A phenylalanine sits on a strand at the centre of this site, offering a greasy landmark among charged neighbours. It belongs to the target, Mu-like prophage FluMu protein gp41 from Thalassospira.

Target sequence: MDPLILDDGMKIGDKVYTRLTLAALDAGGAIDAAVAGEQVRFAPDGSPVIVNSPITVSLERSRRQIKHLETTDGETMQGPVQISDLRKMSERDYRKLVERCDLIDGLYLQRESGSGGRDETGAGANPDGTGT

Starting binder, a 77-residue minibinder: SDELELTELDDPNQFEVRYDGAVYIVIVEVDGDYEIEFDLQPEDDNGRPSREEKLELAIAVKAELEERGILDPLLRQ

Structure prediction before any mutation:
């Protein structure tokens, strides 16, 4: 799959990365994201409880799906990135990232279910199965 | 056990926390209750905190924010 090109870029340290290489998660990455998405909530009486946060799980998946980042000048770093790095993205870049991550997930779900074989012809995006 | 280092970040609800040899980005979300999210830094991403470690970390972070007088202002927003 072609690199994702950001409009405004992702600032990490003193650099701005504009080209993201994304990949599907393996089972370990998916499990790690699910576990990482467990958060601690404090009730008004101060009692802590573990809660599931679907939004946090999605962010943990996306940050792990970013394998490599490149500046316009060709400087590179390896992923994953941090949630804080994602939170600082422009909304339009974040939307592009979410759409690409959904596309990647849809392609893998489609292949595992054994539905259709149409993705073999281009290795391109498949509009089928792209949802949350 | 008491080896927590907490640094405020540009966002007022976000903190860099070093605890028990690992580094986290901690996010405090408030809506009547509050949640503490953890984001393990990539260079320390060899381990995944257990549920018990998350509780321990969250309790330690809460205590530190209370001691610094930061927690109450965050909760009143």
């Amino acid at each position: 799959m072609d690199p994702l090109i950001l409009d405004d870029g992702m600032k990490i340290g003193d650099k701005v990365y504009t080209r993201l290489t994304l990949a599907a998660l393996d089972a370990g990455g998916a499990i790690d994201a699910a576990v990482a998405g467990e958060q601690v909530r404090f009730a008004p009486d101060g009692s802590p409880v573990i809660v599931n946060s679907p939004i946090t799980v999605s962010l943990e998946r996306s940050r792990r799906q970013i394998k490599h980042l490149e500046t316009t000048d060709g400087e590179t770093m390896q992923g994953p990135v941090q949630i804080s790095d994602l939170r600082k993205m422009s909304e339009r870049d974040y939307r592009k990232l979410v759409e690409r991550c959904d596309l990647i997930d849809g392609l893998y779900l489609q292949r595992e279910s054994g539905s259709g074989g149409r993705d073999e012809t281009g290795a391109g995006a498949n509009p089928d199965g792209t949802g949350t | 056990s008491d080896e927590l280092e907490l640094t405020e970040l540009d966002d007022p609800n976000q903190f860099e926390v070093r605890y028990d040899g690992a580094v986290y980005i901690v996010i405090v979300e408030v809506d009547g209750d509050y949640e503490i999210e953890f984001d393990l830094q990539p260079e320390d991403d060899n381990g995944r905190p257990s549920r018990e470690e998350k509780l321990e970390l969250a309790i330690a972070v809460k205590a530190e924010l209370e001691e610094r007088g930061i927690l109450d202002p965050l909760l009143r927003q």

The starting binder laid a helix over that residue, Phe42, and the target's nearby Val40, Pro48 and Ile50. Every structure here was computed, and every gain, loss or tie in binding was a prediction rather than a measurement. Each design put swaps into the running best and was compared with it.

## Design 1: Lys54His and Ala58Gly

With Lys54His and Ala58Gly, the design was expected to be a weaker binder. Lys54 had hydrogen-bonded to the target's backbone at Val35, Ala36 and Glu38, while Ala58 had rested on its Val40 and Phe42. No reliable pose emerged, but histidine's shorter reach and glycine's tendency to loosen helices were both plausible causes.

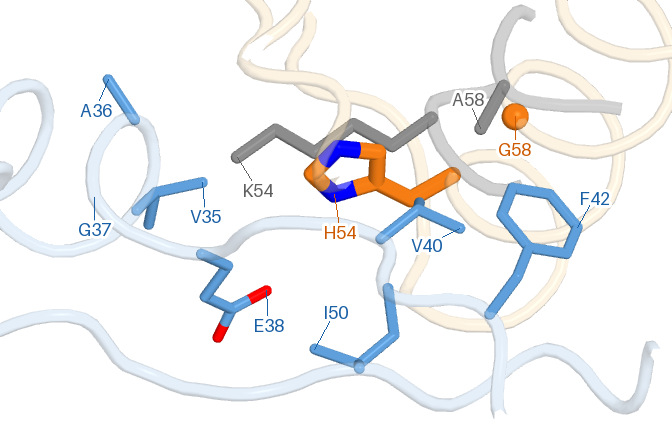
Lys54His and Ala58Gly near the target's Val35, Glu38 and Phe42, with old side chains gray, new ones orange and target residues blue. The close-ups each come from a single predicted structure, whose polar contacts are dashed; the text goes by what most predictions agree on, which may be fewer bonds.

## Design 2: Ile36Asp and Glu37Gln

Ile36Asp and Glu37Gln left predicted binding about the same, and neither was kept. Both strand positions touched the target only lightly afterwards. The binder shifted, losing Ile27's contact with the target's Arg87 and Glu35's salt bridge to its Arg41, at no evident cost.

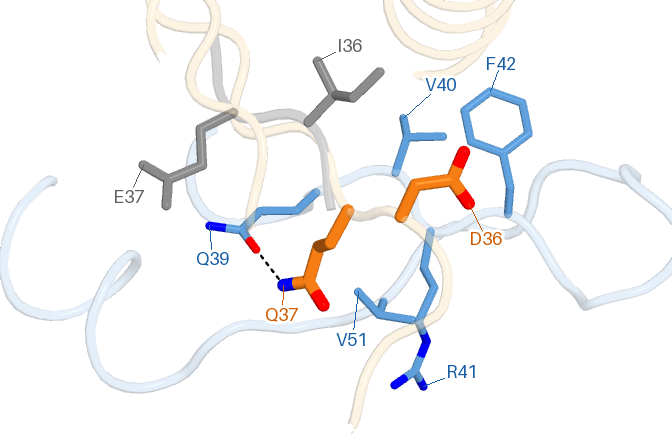
Ile36Asp and Glu37Gln by the target's Gln39, Arg41 and Phe42, with the old binder laid onto the new pose.

## Design 3: Gln41His and Glu43His

Gln41His and Glu43His gave what was expected to be a stronger binder, the new running best. Neither old residue had held a steady contact. His41 now hydrogen-bonded to the target's Glu60 and lay against its Ile83, while His43 leaned on its Gln82. Rings that both pack and hydrogen-bond seemed to suit this partly polar patch.

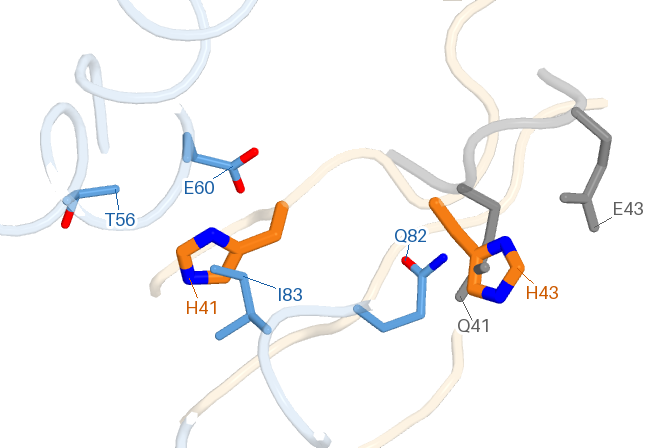
Gln41His and Glu43His near the target's Glu60, Gln82 and Ile83, with the old binder laid onto the new pose.

## Design 4: Glu29Lys and Leu40Ile

A far weaker binder was expected from Glu29Lys and Leu40Ile. Glu29 had formed a salt bridge with the target's Arg87, and Leu40 a backbone hydrogen bond with its Gln39. Lysine may have repelled the arginine, though the pose was too uncertain to tell.

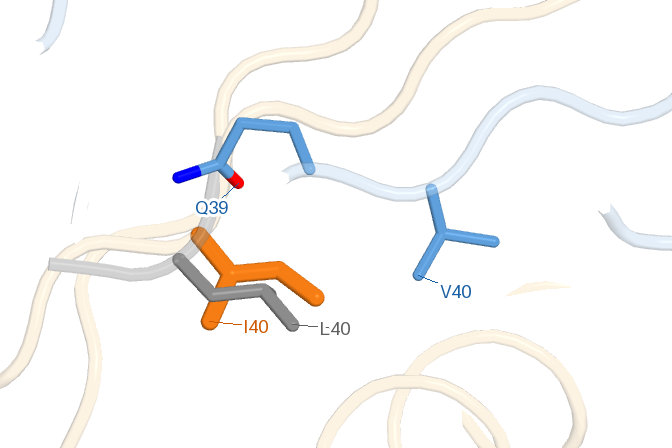
Leu40Ile beside the target's Gln39 and Val40.

## Design 5: Phe38Tyr and His43Gln

Phe38Tyr with His43Gln was expected to make a weaker binder. Phe38 had paired its backbone with the target's Val40 and packed against its Phe42. In a shifted pose, Tyr38 merely grazed Val40, and Gln43 lost hold of the target's Gln82. Perhaps the extra hydroxyl fitted poorly, although either swap could have been responsible.

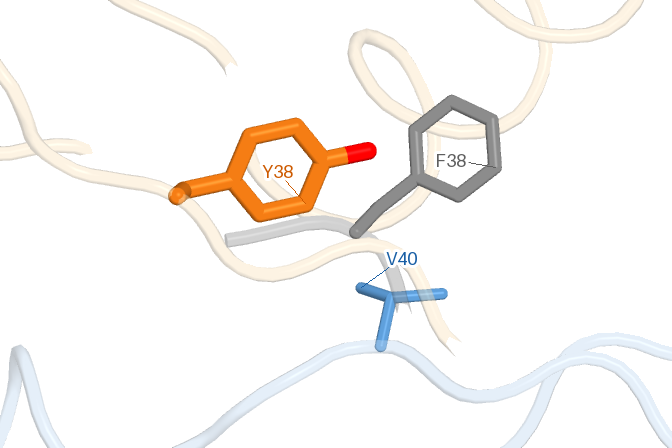
Phe38Tyr near the target's Val40, with the old binder laid onto the new pose.

## Design 6: Ile27Met

On its own, Ile27Met was expected to yield a weaker binder. Methionine kept the contact with the target's Arg87 and also reached its Ile83, so the contacts did not explain the decline. The branched isoleucine may simply have supported the binder's strand better.

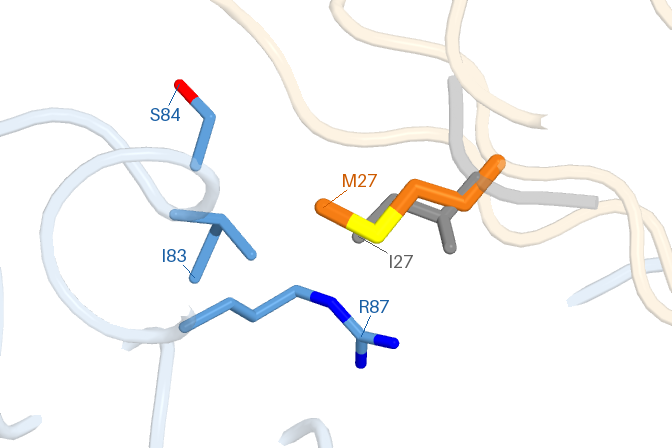
Ile27Met beside the target's Ile83, Ser84 and Arg87.

## Design 7: Ile36Val and Asp45Val

The design carrying Ile36Val and Asp45Val was expected to be a stronger binder and became the running best. Val36 preserved the backbone pairing and packing with the target's Phe42. Val45 traded a salt bridge with the target's Arg64 for a backbone hydrogen bond to it, and nestled against both Arg64 and Pro80. Arginine's long hydrocarbon stem can make a good partner for a nonpolar side chain.

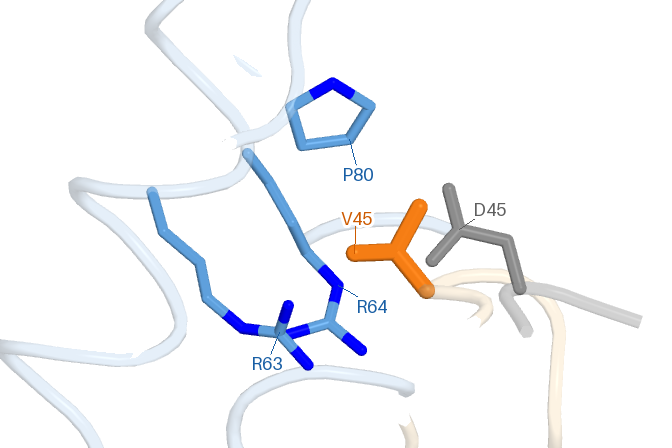
Asp45Val near the target's Arg63, Arg64 and Pro80.

## Design 8: Glu29Ile and Glu37Arg

Glu29Ile and Glu37Arg were expected to produce a weaker binder. Ile29 let go of the target's Arg87, and Arg37 still touched the target's Arg41 but could not form the glutamate's salt bridge. Putting one positive charge beside another probably did not help.

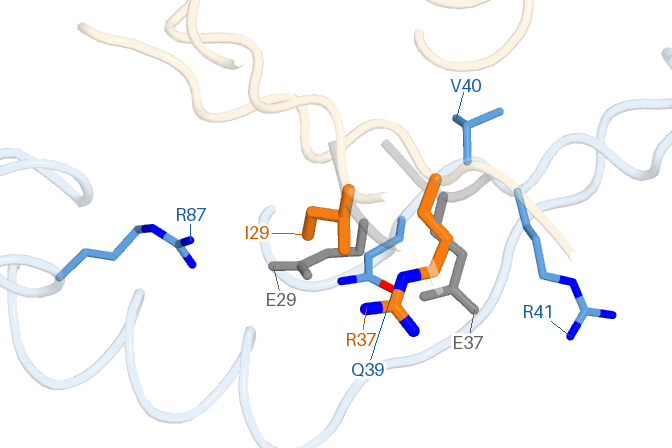
Glu29Ile and Glu37Arg with the target's Arg41 and Arg87.

## Design 9: Arg48Gly and Lys62Leu

After Arg48Gly and Lys62Leu, the expectation was a weaker binder. Leu62 covered the target's Phe42 as lysine had. Glycine, however, gave up both packing and a salt bridge with the target's Asp32, and a new backbone hydrogen bond from the binder's Gly47 apparently did not compensate.

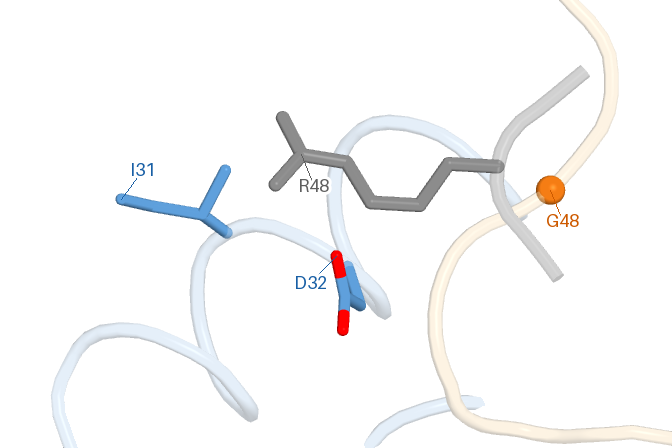
Arg48Gly near the target's Ile31 and Asp32.

## Design 10: Leu40Ile and Pro42Trp

Combining Leu40Ile with Pro42Trp gave what was expected to be a much weaker binder. Ile40 made a backbone hydrogen bond to the target's Gln39, and Trp42 retained proline's bond to its Arg63. The binder's Asp39 and His43 lost hydrogen bonds nearby, hinting that the reshaped strand disturbed its neighbours.

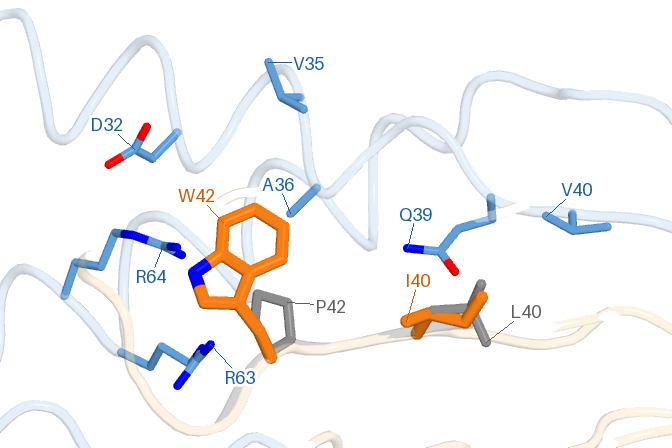
Leu40Ile and Pro42Trp among the target's Gln39, Val40, Arg63 and Arg64.

## Design 11: Val45Ile and Lys54Leu

Val45Ile and Lys54Leu resulted in a design expected to be a far weaker binder. Ile45 lost valine's seat on the target's Arg64 and Pro80. Leu54, with no amine, could neither hydrogen-bond to the backbone of the target's Val35 nor pair with its Glu38. Either loss could have mattered.

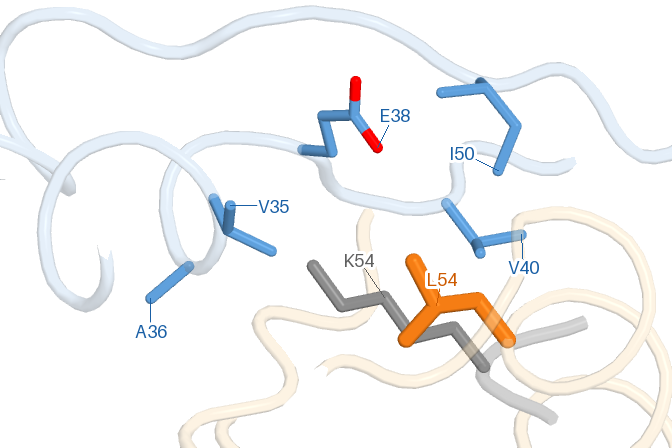
Lys54Leu near the target's Val35, Ala36 and Glu38.

## Design 12: Gln14Tyr and Leu55Ala

With Gln14Tyr and Leu55Ala, a much weaker binder was expected. Tyr14 gained contacts with the target's Ser84 and Arg87. But where Leu55 had spanned the target's Val40, Pro48 and Ile50, alanine reached only Pro48. Uncovering that hydrophobic patch likely outweighed anything tyrosine added.

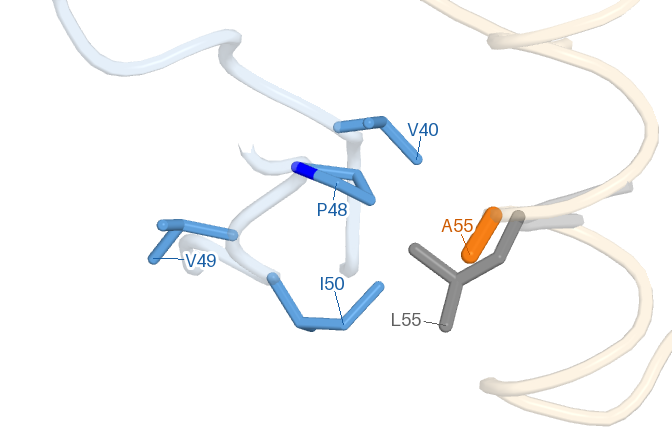
Leu55Ala facing the target's Val40, Pro48 and Ile50.

## Design 13: Glu35Arg and Ala58Glu

The Glu35Arg and Ala58Glu design was expected to be a far weaker binder, and no trustworthy pose was found. Glu35 had paired with the target's Arg41, which arginine would tend to repel. Glu58 presumably forced a larger, charged group into alanine's place against the target's Val40 and Phe42.

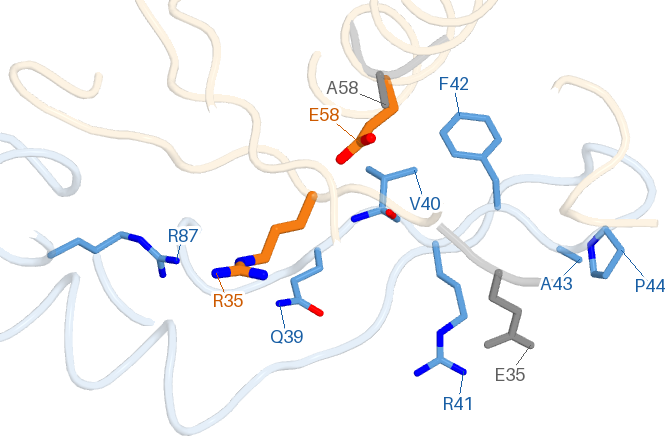
Glu35Arg and Ala58Glu near the target's Val40, Arg41 and Phe42, with the variant laid onto the earlier pose.

## Design 14: Glu29Gln

Glu29Gln alone was expected to make a far weaker binder. The salt bridge to the target's Arg87 disappeared, as did Glu35's bridge to its Arg41 and His41's hydrogen bond to its Glu60. Since glutamine has nearly glutamate's shape, the missing charge was the likely cause.

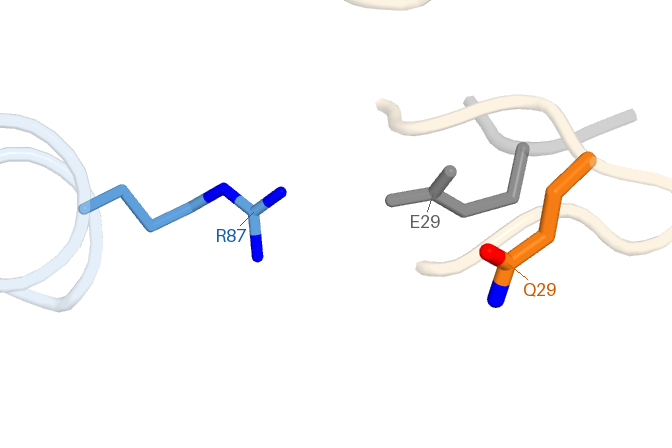
Glu29Gln beside the target's Arg87.

## Design 15: Glu35Gln and Arg48His

A much weaker binder was expected when Glu35Gln joined Arg48His. Gln35 only brushed the target's Arg41, and His48 left its Asp32 to rest on its Ala36. Both positions thus lost salt bridges, and their effects could not be separated.

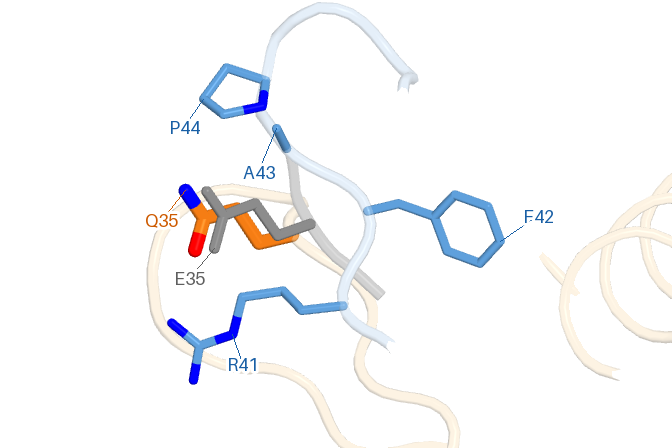
Glu35Gln near the target's Arg41, Phe42 and Pro44.

## Design 16: Ile25Asp and Glu37Thr

Ile25Asp and Glu37Thr were expected to give a stronger binder, and both entered the running best. Ile25 had hardly reached the target, whereas Asp25 hydrogen-bonded to the backbone of its Ile83 and Ser84, and to the serine side chain. Carboxylates often cap the start of a helix this way. Thr37 touched the target's Gln39 and hydrogen-bonded to its Arg41. The binder's Glu29 and Glu35 lost their salt bridges, so those pairings were evidently not indispensable.

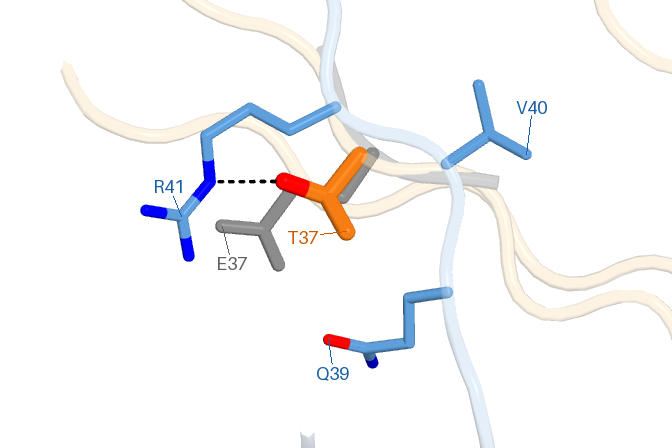
Glu37Thr beside the target's Gln39, Val40 and Arg41.

## Design 17: Arg48Ile

The single swap Arg48Ile was expected to make a stronger binder and was carried forward. Arginine's salt bridge to the target's Asp32 gave way to packing against Asp32, Val35 and Ala36, while the binder's Lys54 gained a hydrogen bond to that alanine's backbone. Covering this helix face seemed worth more than the charge pair, something glycine could not do and histidine had done only partly.

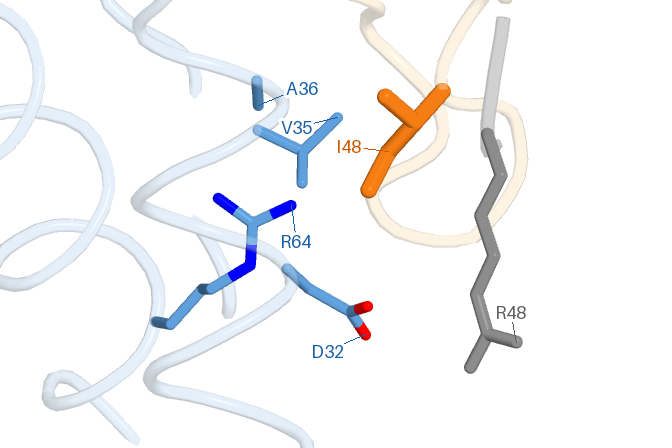
Arg48Ile against the target's Asp32, Val35 and Ala36.

## Design 18: Asp2Asn

Asp2Asn was expected to be neither a stronger nor a weaker binder, and was not kept. This loop position made no lasting contact with the target in either form.

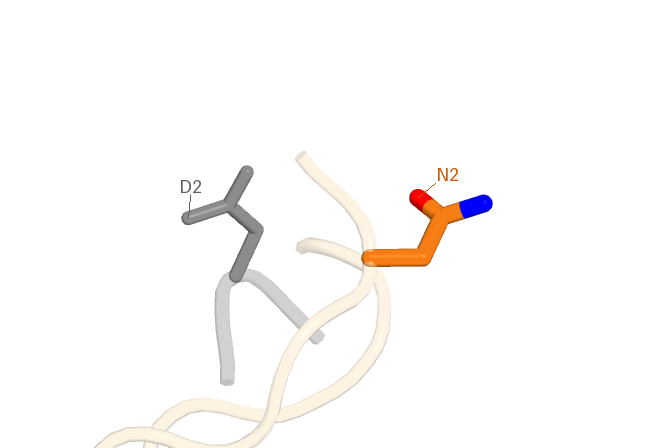
Asp2Asn, with the old binder laid onto the new pose and no target residue close enough to draw.

## Design 19: Tyr34Trp and His43Asn

Together, Tyr34Trp and His43Asn were expected to give a weaker binder. Trp34, like tyrosine, only skimmed the target, and Asn43 kept histidine's contacts with the target's Arg63 and Gln82. The binder's Asp25 stopped packing against the target's Ser84, but the contacts offered little other explanation.

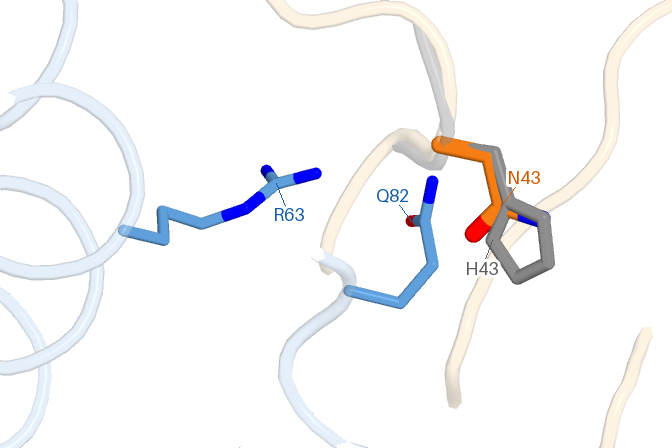
His43Asn near the target's Arg63 and Gln82.

## What the target wanted

The best overall was design 17, carrying Ile25Asp, Ile36Val, Glu37Thr, Gln41His, Glu43His, Asp45Val and Arg48Ile. It had a confidently modelled interface and was expected to be a far stronger binder than the start.

Final sequence: SDELELTELDDPNQFEVRYDGAVYDVIVEVDGDYEVTFDLHPHDVNGIPSREEKLELAIAVKAELEERGILDPLLRQ

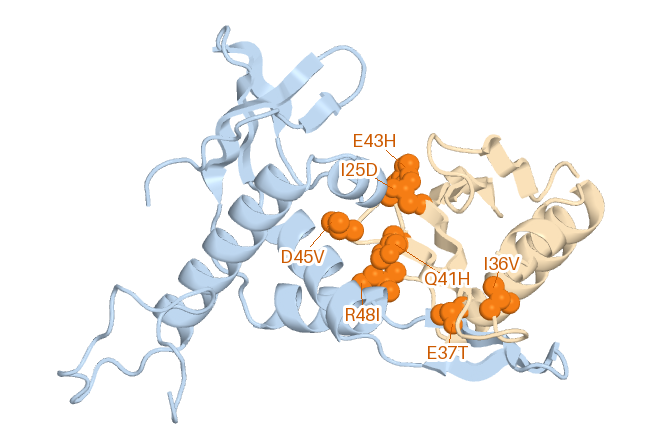
The whole final complex, with the target pale blue, the binder pale orange and side chains that differ from the start as orange spheres.

The predictions favored a binder whose Val36 and Phe38 paired backbones with the target's Phe42 and Val40, with Leu55 and a small Ala58 covering the adjoining hydrophobic surface. Branched nonpolar residues suited the binder's loop: Val45 on the target's Arg64 and Pro80, and Ile48 on its Val35 and Ala36. Hydrogen bonding came from the binder's Asp25, Thr37, His41, His43 and Lys54.

Single swaps supported Ile48, Ile27 and Glu29, although the last made no salt bridge in the final model. The other preferences rested on paired swaps and were less certain. On that evidence, the predictions favored avoiding positive charges facing the target's Arg41 and Arg87, a shrunken Leu55, any replacement tried for Lys54 or Ala58, and extra bulk at binder positions 38, 42 and 45.